Side-chain changes in a minibinder against a mycobacterial carbonic anhydrase

The target was a carbonic anhydrase from Mycobacteriaceae, possibly a single domain of the full protein. The site was a short helical stretch, the loops on either side of it and the C-terminal tail of the chain.

Target sequence: MNSFLATDTTAHPDALYLTCSDWPVGPPAATGALCTIRNVGNLVPTDPAEGSVDAALDFALNELRVRSIVVCGHSGCGAMAALLSESIDAPTSPVGRWLDNARDTLVAYRDHHLARVGAAASGFSQADQLAVVNVVIQVERLVRHPILVAAAVSGRLRVAGTFYSTDTGCLHEVSANGIPAPGPL

Starting binder, 89 residues: SGARWVKRTLRRVVELLSRLKRSDAVKELNRLFTELLDAQQAGEPDSEIIRILRQIAKVFRDEAEEKGSEYAARAYELVEKLIRFYEAR

Structure prediction before any mutation:
């Protein structure tokens, strides 16, 4: 008797990708179904009244049961360039108010965060250095996020960061200290 | 090329720096590396690059001797190679 093996041709999303509005959604060759958030600067807001990101985190963790959340930064990010230029007017514009969520990123950059130093040593522009620092800061914000913290501490959920650079043509892993040097030490 | 070797070597040093525990020495190294990379982008003379590299080397050496850090010792050796490269140009 032949039976058709039940094959799961529709992969469940295993990760939530937090991506930037001006960059394509995460790697299309990944594990199938894609679960994403897109916003200006791939930011995790700190204000509990911002409900869209929190709802996506809750849904991904508790309904979809993803095992990873990935912050995806990218080269040439307009939000990072605007922050670096300090040309954004006071918080009278919607973008300006939104970018207050990147204030810790800008502080860390100015304080010579190691992720900046590493990106600079790799030849990234100042805006791209800031974007790499931002991935680190947003990942730190996620691991302490009230919705995620129990799962992150238990190891049920992994929070990770990546950075895509058009200059290198590579997707870089981003750790707490930024992008690691290639090759053996 | 020498420029590629310098870039690769600096990235290796920064990776070793990343393995050190946070301290005042690490904060000083981060600042000195920013100063170094800014000086390179500005096209500063080799004497200025060497001056900064010597400050970096001293901090790594002191960390290696005072705390027994193998990562700092390895970073020191690479920074000394960078200094010799610039001195030979």
């Amino acid at each position: 008797m032949n039976s058709f093996l039940a094959t799961d041709t529709t992969a469940h999303p295993d990760a939530l990708y937090l991506t930037c509005s001006d960059w394509p959604v995460g790697p299309p060759a990944a594990t199938g179904a894609l679960c994403t958030i897109r916003n200006v600067g791939n930011l995790v807001p700190t204000d509990p009244a911002e409900g869209s990101v929190d709802a996506a985190l809750d849904f991904a963790l508790n309904e979809l049961r993803v095992r990873s959340i990935v912050v995806c930064g990218h080269s040439g990010c307009g939000a990072m360039a605007a922050l670096l230029s300090e040309s954004i007017d006071a918080p009278t514009s919607p973008v300006g108010r939104w970018l207050d969520n990147a204030r810790d990123t800008l502080v860390a950059y100015r304080d010579h965060h190691l992720a900046r130093v590493g990106a600079a040593a790799s030849g990234f522009s100042q805006a791209d250095q800031l974007a790499v620092v931002n991935v680190v800061i947003q990942v730190e914000r996620l691991v302490r996020h009230p919705i995620l913290v129990a799962a992150a501490v238990s190891g049920r959920l992994r929070v990770a960061g990546t950075f895509y650079s058009t200059d290198t043509g590579c997707l870089h892993e981003v750790s707490a200290n930024g992008i690691p040097a290639p090759g053996p030490l | 090329s020498g420029a590629r070797w310098v870039k690769r070597t600096l990235r290796r040093v920064v990776e070793l720096l990343s393995r050190l525990k946070r301290s005042d020495a690490v904060k000083e190294l981060n600042r000195l590396f920013t100063e170094l990379l800014d000086a390179q982008q500005a096209g500063e003379p080799d004497s200025e690059i060497i001056r900064i590299l010597r400050q970096i080397a001293k901090v790594f050496r002191d960390e290696a001797e005072e705390k027994g850090s193998e990562y700092a010792a390895r970073a020191y050796e690479l920074v000394e190679k960078l200094i010799r490269f610039y001195e030979a140009r």

All structures and binding effects described here were computed, and none was tested by experiment.

The target's helical stretch presented L114, R116, V117, A120, A121 and S122, with H112 and F124 in the flanking loops and A181, P182 and L185 in the tail. In the starting binder, helix 1 met this surface through K7, R11, V14, E15, L16, L17 and S18, and helix 2 through N30, R31, F33, T34 and L37. Each trial made one change to the running best and was judged against it.

In trial 1, the predicted effect of changing L to I at position 16 was weaker binding. The binder's L16, on helix 1, had rested against L185 at the very end of the target chain, and with isoleucine the binder could not be placed reliably. The two side chains are equal in size, but isoleucine branches closer to the backbone and is less suited to a helix, either of which may have mattered. Leucine stayed.

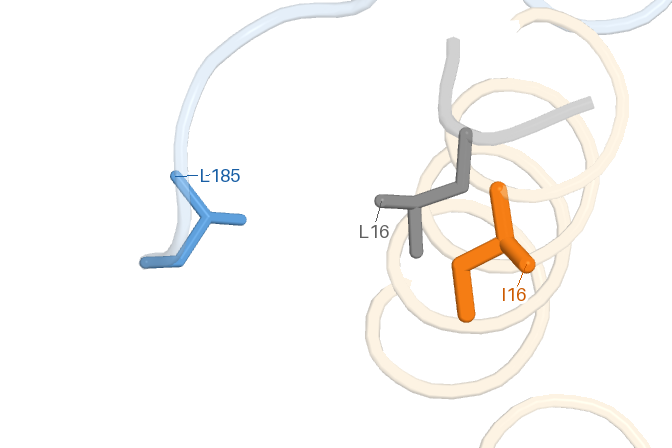
L to I at position 16 beside target L185, with the old side chain in gray, the new one in orange and the target in blue. Here and below, any dashes link polar atoms that lie close in one sampled model; only those that persist from model to model count as bonds in the text.

As for trial 2, R to Y at position 19, the variant was predicted to hold the target more loosely. The binder's R19, further along helix 1, had only grazed target L185, yet the tyrosine variant had no dependable bound arrangement. The change replaced a flexible, charged side chain with an aromatic ring, but so faint a contact did not explain the loss. Arginine was retained.

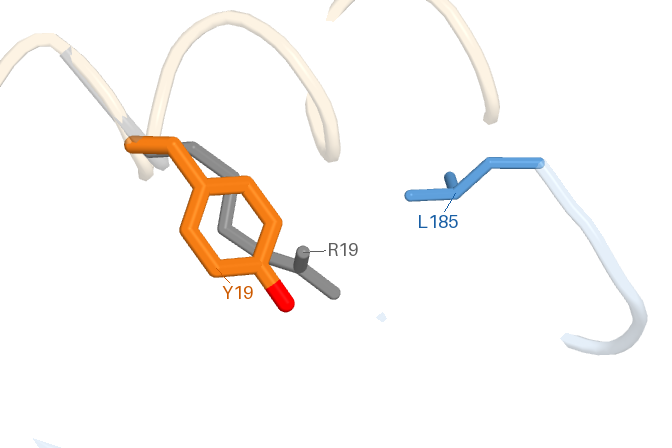
R to Y at position 19 near target L185, with the variant laid onto the earlier design's pose.

The trial 3 variant, E to A at position 15, was modelled as a roughly equivalent binder to the running best. Glutamate on helix 1 had lain against target L185, whereas alanine just brushed target A181. Giving up both the charge and that contact at no clear cost suggested that glutamate contributed little overall. The starting design remained the running best.

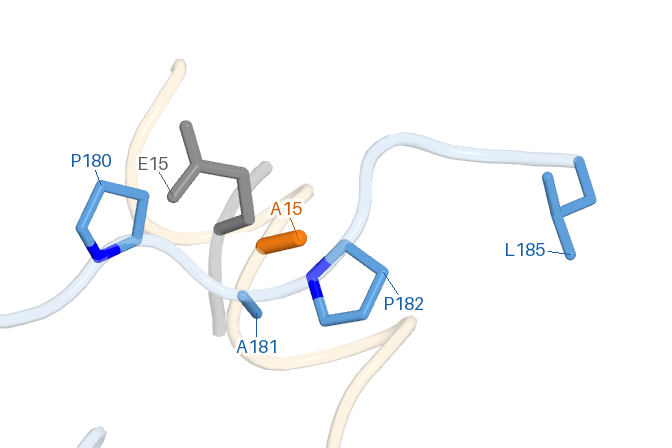
E to A at position 15, with target P180, A181, P182 and L185.

In trial 4, the computed effect of S to N at position 18 was a reduction in binding. The binder's small S18 had sat against L114 on the target's helical stretch, and no trustworthy placement emerged with asparagine. A larger polar amide may have been hard to accommodate beside that leucine. The change was dropped.

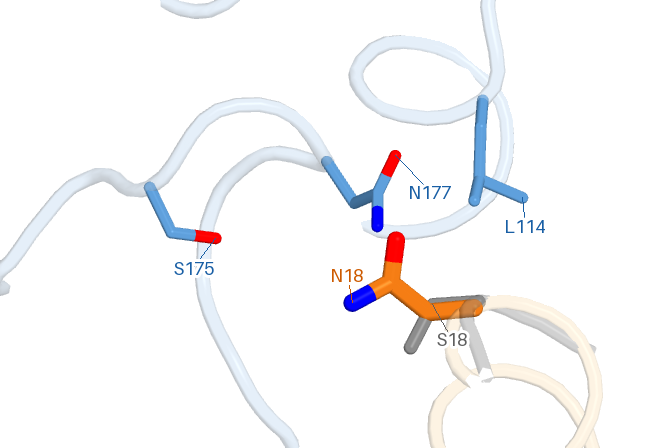
S to N at position 18, overlaid on the earlier design's pose, with target L114, S175 and N177.

For predicted binding, E to D at position 15 was detrimental in trial 5. Glutamate's contact with target L185 gave way to an uncertain complex. Aspartate keeps the charge on a shorter side chain, but lost reach was an unlikely cause, since alanine had been tolerated. Its poor fit to helical backbones was a more plausible one. Glutamate stayed in place.

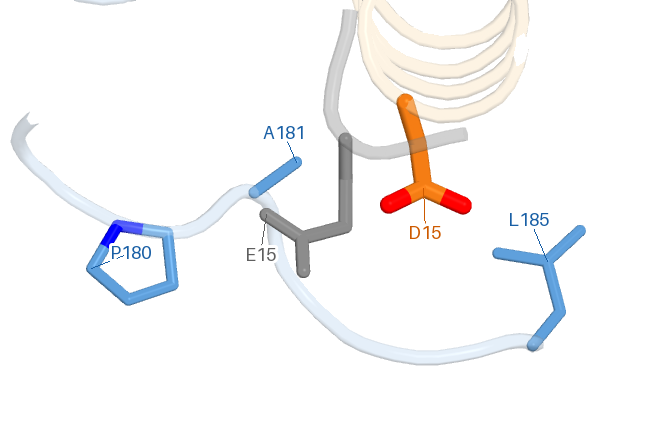
E to D at position 15, with target P180, A181 and L185.

In trial 6, the change of E to F at position 15 seemed to do little to modelled binding. The ring settled against target P184, where glutamate had met the neighboring L185. Aromatic rings often pair well with proline, but here one tail contact appeared simply to replace another. The running best did not change.

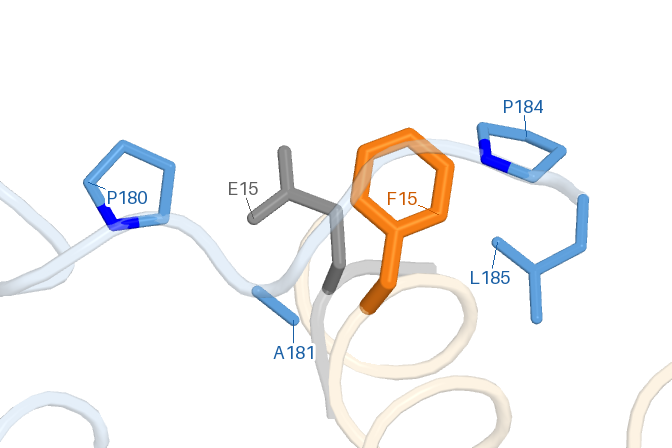
E to F at position 15, with target P180, A181, P184 and L185.

The expected result of trial 7, L to W at position 37, was that binding weakened. On helix 2, the binder's L37 had covered target A120 and A121, whose methyl groups offer a shallow nonpolar surface. With tryptophan, the binder found no convincing position on the target. Its fused rings may have been too bulky for the space between the helices, and the change was set aside.

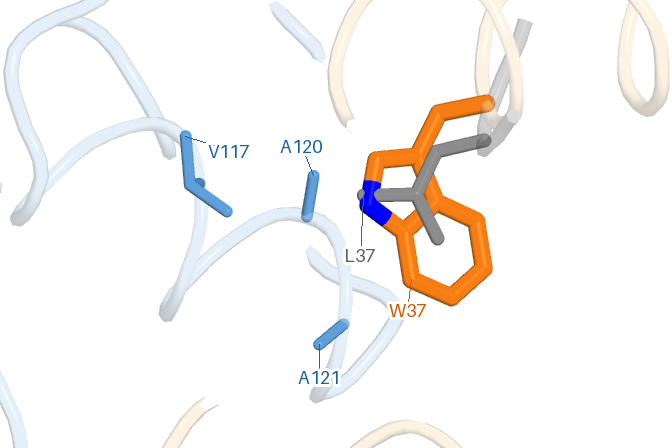
L to W at position 37, with target V117, A120 and A121.

With E to L at position 15, in trial 8, the binder was expected to bind more loosely. Leucine might seem a natural partner for target L185, which glutamate had contacted, but the variant could not be positioned with confidence. Since alanine and phenylalanine had both been tolerated, neither size nor nonpolar character accounted for this. Leucine was not carried forward.

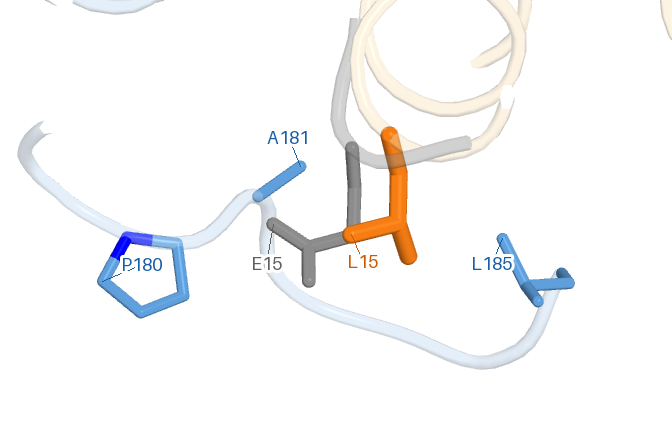
E to L at position 15, with target P180, A181 and L185.

Set against the running best, the trial 9 variant, E to R at position 15, was a weaker binder in the prediction. The change reversed the charge of the side chain lying against target L185 and left the bound arrangement in doubt. Positive charge may have been unwelcome on a helix already rich in arginine, though there were no reliable contacts to confirm it. The starting design stood.

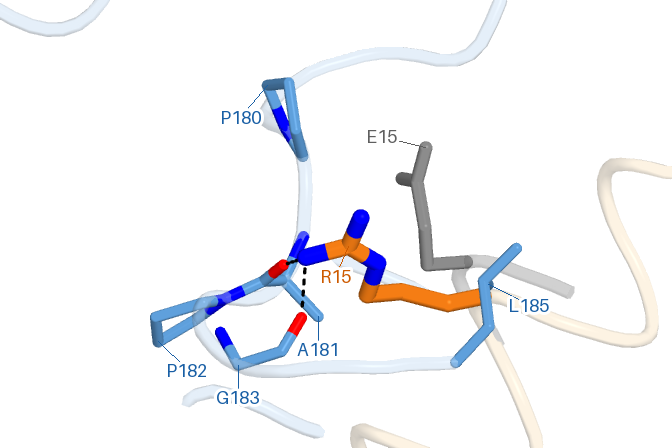
E to R at position 15, with target P180, A181, P182, G183 and L185.

In trial 10, the effect of V to H at position 14 was a reduction in predicted binding. The binder's V14, on helix 1, had made a nonpolar contact with target V117 in the middle of the site. The histidine variant had no well-defined placement, perhaps because a larger, polar ring is costly to bury against valine. V14 was kept.

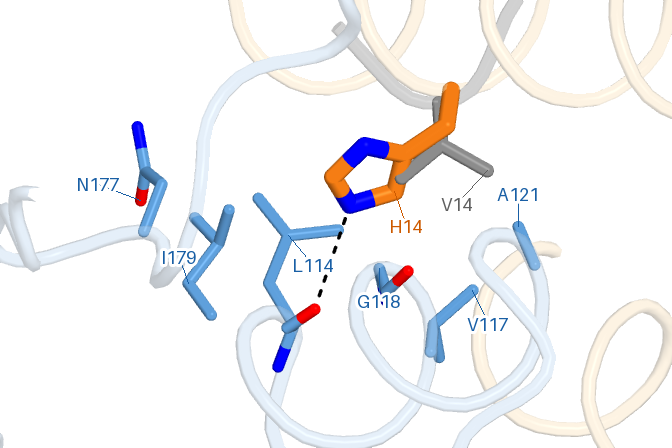
V to H at position 14, with target L114, V117, G118, A121, N177 and I179.

For computed binding, R to Q at position 11 was highly beneficial in trial 11. Arginine on helix 1 had leaned on target A121, S122 and P182. Glutamine kept the contact with A121 and formed a hydrogen bond to S122. A shorter, neutral amide probably suited this patch, where none of those residues could offset arginine's charge. The Q11 variant became the running best.

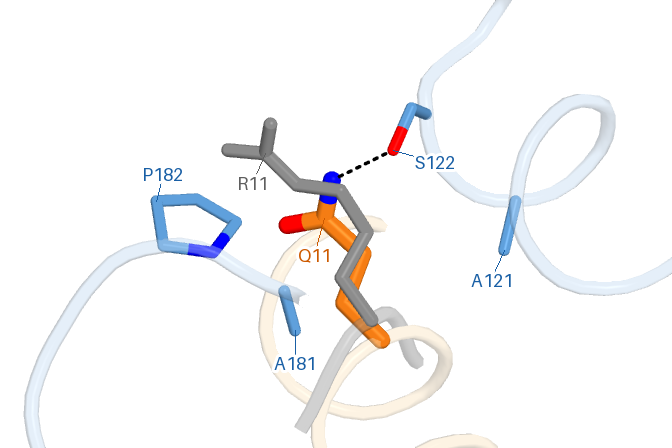
R to Q at position 11, with target A121, S122, A181 and P182.

In trial 12, changing R to S at position 31 seemed to hurt modelled binding. The binder's R31, on helix 2, had lain against target H112. Serine made no consistent contact with the target, and the binder sat in a different pose. The long arginine side chain may have helped hold this edge of the interface in position, and it was retained.

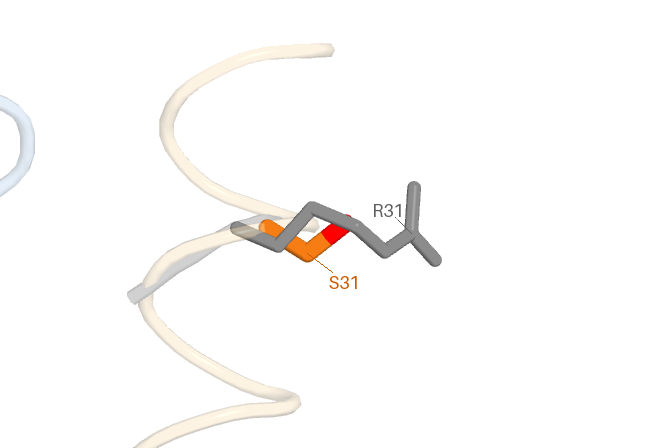
R to S at position 31, with the old binder laid onto the new pose and no target residue near enough to draw.

In trial 13, the predicted effect of Q to L at position 41 was much weaker binding. The binder's Q41, on helix 2, had made only glancing contact with target F124 and Q126, but with leucine no reliable complex emerged. Leucine cannot form side-chain hydrogen bonds, so this edge may need a polar group, although the light contacts did not explain the size of the loss. Glutamine stayed.

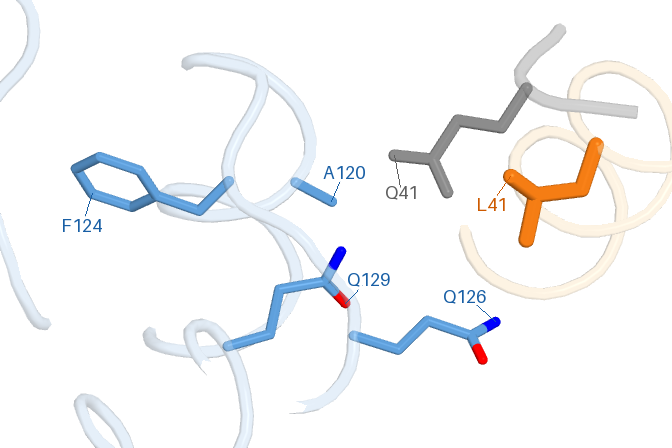
Q to L at position 41, overlaid on the earlier design's pose, with target A120, F124, Q126 and Q129.

As for trial 14, Q to I at position 11, the variant was predicted to bind far more loosely. Glutamine had touched target A121 and hydrogen-bonded to S122, while isoleucine left the binder's placement unresolved. Taken with trial 11, this suggested that removing arginine's charge was not enough, and that glutamine's polar tip or slender shape also mattered. Q11 was kept.

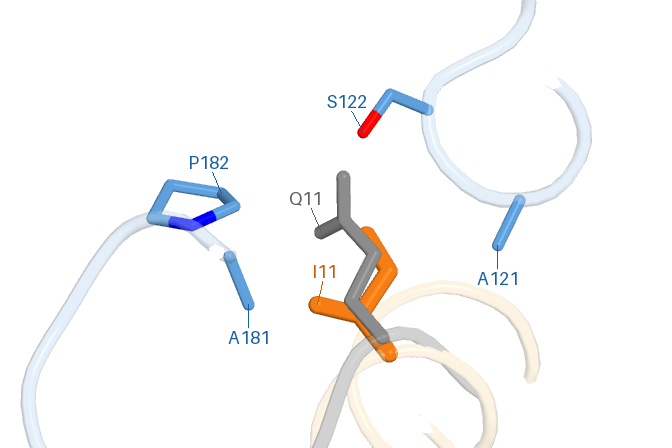
Q to I at position 11, with target A121, S122, A181 and P182.

The trial 15 variant, E to A at position 15 in the design now carrying Q11, was modelled as a stronger binder than the running best. Glutamate and alanine both only skimmed target A181 and L185, so the contacts did not explain the gain. Alanine favors helices and avoids placing a charge by the nonpolar tail, but the same change had been neutral in trial 3, so any such benefit apparently depended on the residue one turn away at position 11. The design with Q11 and A15 became the running best.

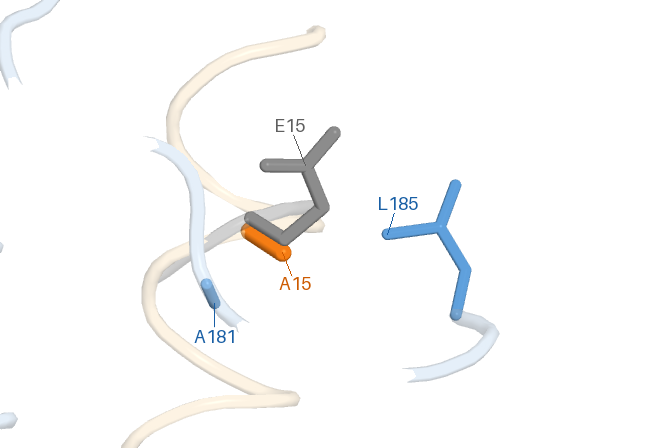
E to A at position 15, with target A181 and L185.

In trial 16, the computed effect of R to H at position 31 was a large reduction in binding. Histidine stayed against target H112, as arginine had, and even added a hydrogen bond to it, so the contacts did not account for the result. Both histidine and serine lack arginine's length and dependable positive charge, and either property may have been important. The change was rejected.

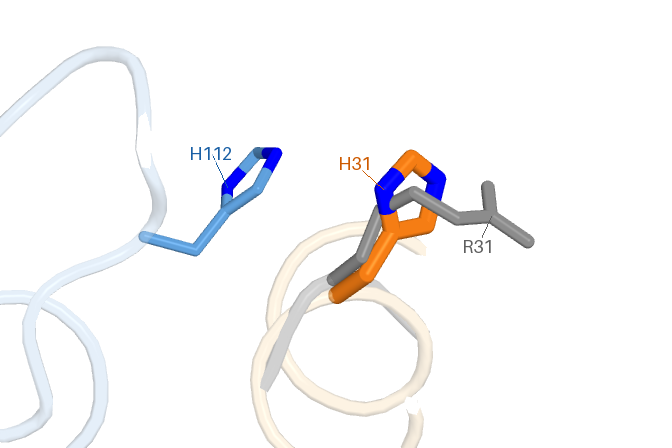
R to H at position 31, with target H112.

For predicted binding, D to L at position 38 was strongly detrimental in trial 17. The binder's D38, on helix 2, had formed a salt bridge with target R116, and the leucine variant could not be seated with any certainty. A nonpolar side chain here would leave that arginine without its charged partner, which was the probable cause. Aspartate was retained.

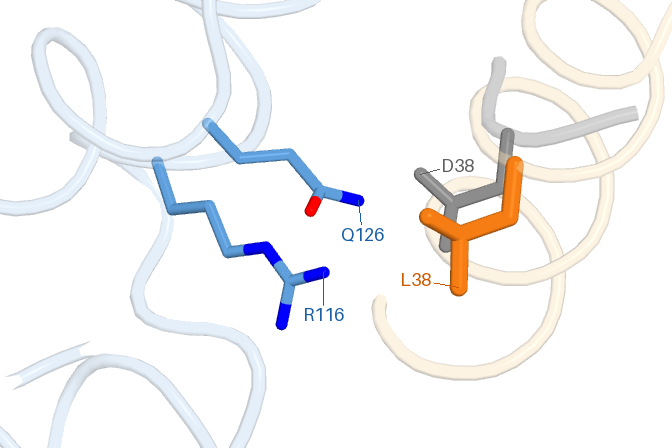
D to L at position 38, overlaid on the earlier design's pose, with target R116 and Q126.

In trial 18, the change of L to F at position 37 seemed to help modelled binding greatly. Phenylalanine covered target A120 and A121, as leucine had, and one turn along helix 2 the binder's Q41 gained a hydrogen bond to the backbone of target F124. A single flat ring may have fitted the alanine surface more fully than leucine without the bulk of tryptophan, although tryptophan had been tried only before Q11 and A15 were present. The change was carried forward.

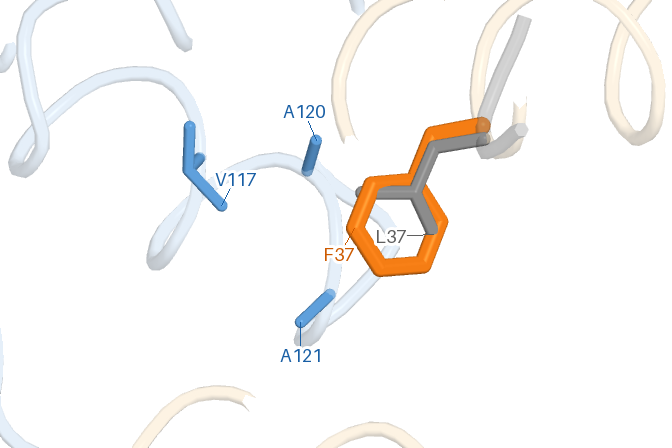
L to F at position 37, with target V117, A120 and A121.

The best design overall combined R to Q at position 11, E to A at position 15 and L to F at position 37. It was predicted to bind far better than the start, with a confidently modelled interface.

Final binder: SGARWVKRTLQRVVALLSRLKRSDAVKELNRLFTELFDAQQAGEPDSEIIRILRQIAKVFRDEAEEKGSEYAARAYELVEKLIRFYEAR

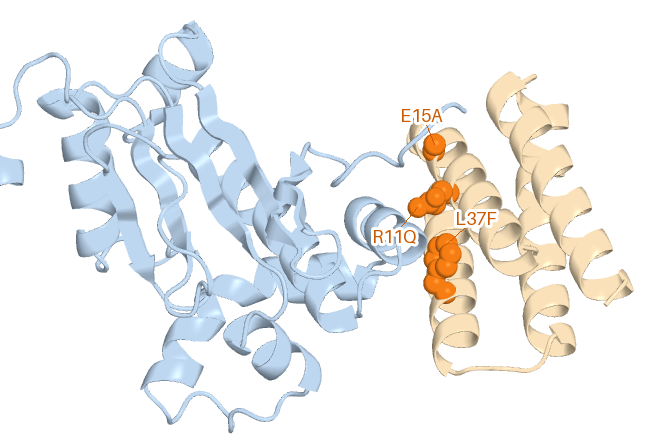
The whole final complex, with the target in pale blue, the binder in pale orange and the changed side chains Q11, A15 and F37 as orange spheres.

The predictions favored a closely fitted nonpolar center over the target's helical stretch. In the final design, binder V14 and F33 met target V117, binder F37 covered target A120 and A121, and binder L17 lay against target L114. Valine was preferred to histidine at position 14, and phenylalanine to leucine at position 37, where tryptophan fared poorly.

Around that center, they favored polar side chains matched to their partners. On helix 1, K7 hydrogen-bonded to the backbone of target S122, and position 11 did best with glutamine, ahead of arginine and isoleucine. Q11 ended up against target A121 and P182 without its earlier hydrogen bond, so that bond may not have been its whole value. On helix 2, N30 and T34 hydrogen-bonded to target H112 with R31 alongside, D38 paired with target R116 and hydrogen-bonded to Q126, and Q41 reached the backbone of target F124. Toward the target's tail, binder R12 and L16 held L185, and alanine was the preferred residue at position 15 once Q11 was present.

The predictions weighed most heavily against leucine in place of the acid at position 38 or the amide at position 41, isoleucine at position 11 and histidine at position 31. They also disfavored serine at position 31, isoleucine at 16, asparagine at 18, tyrosine at 19, and aspartate, leucine or arginine at 15. Overall, they favored improving the nonpolar fit over the target's A120 and A121 while preserving the polar contacts around it.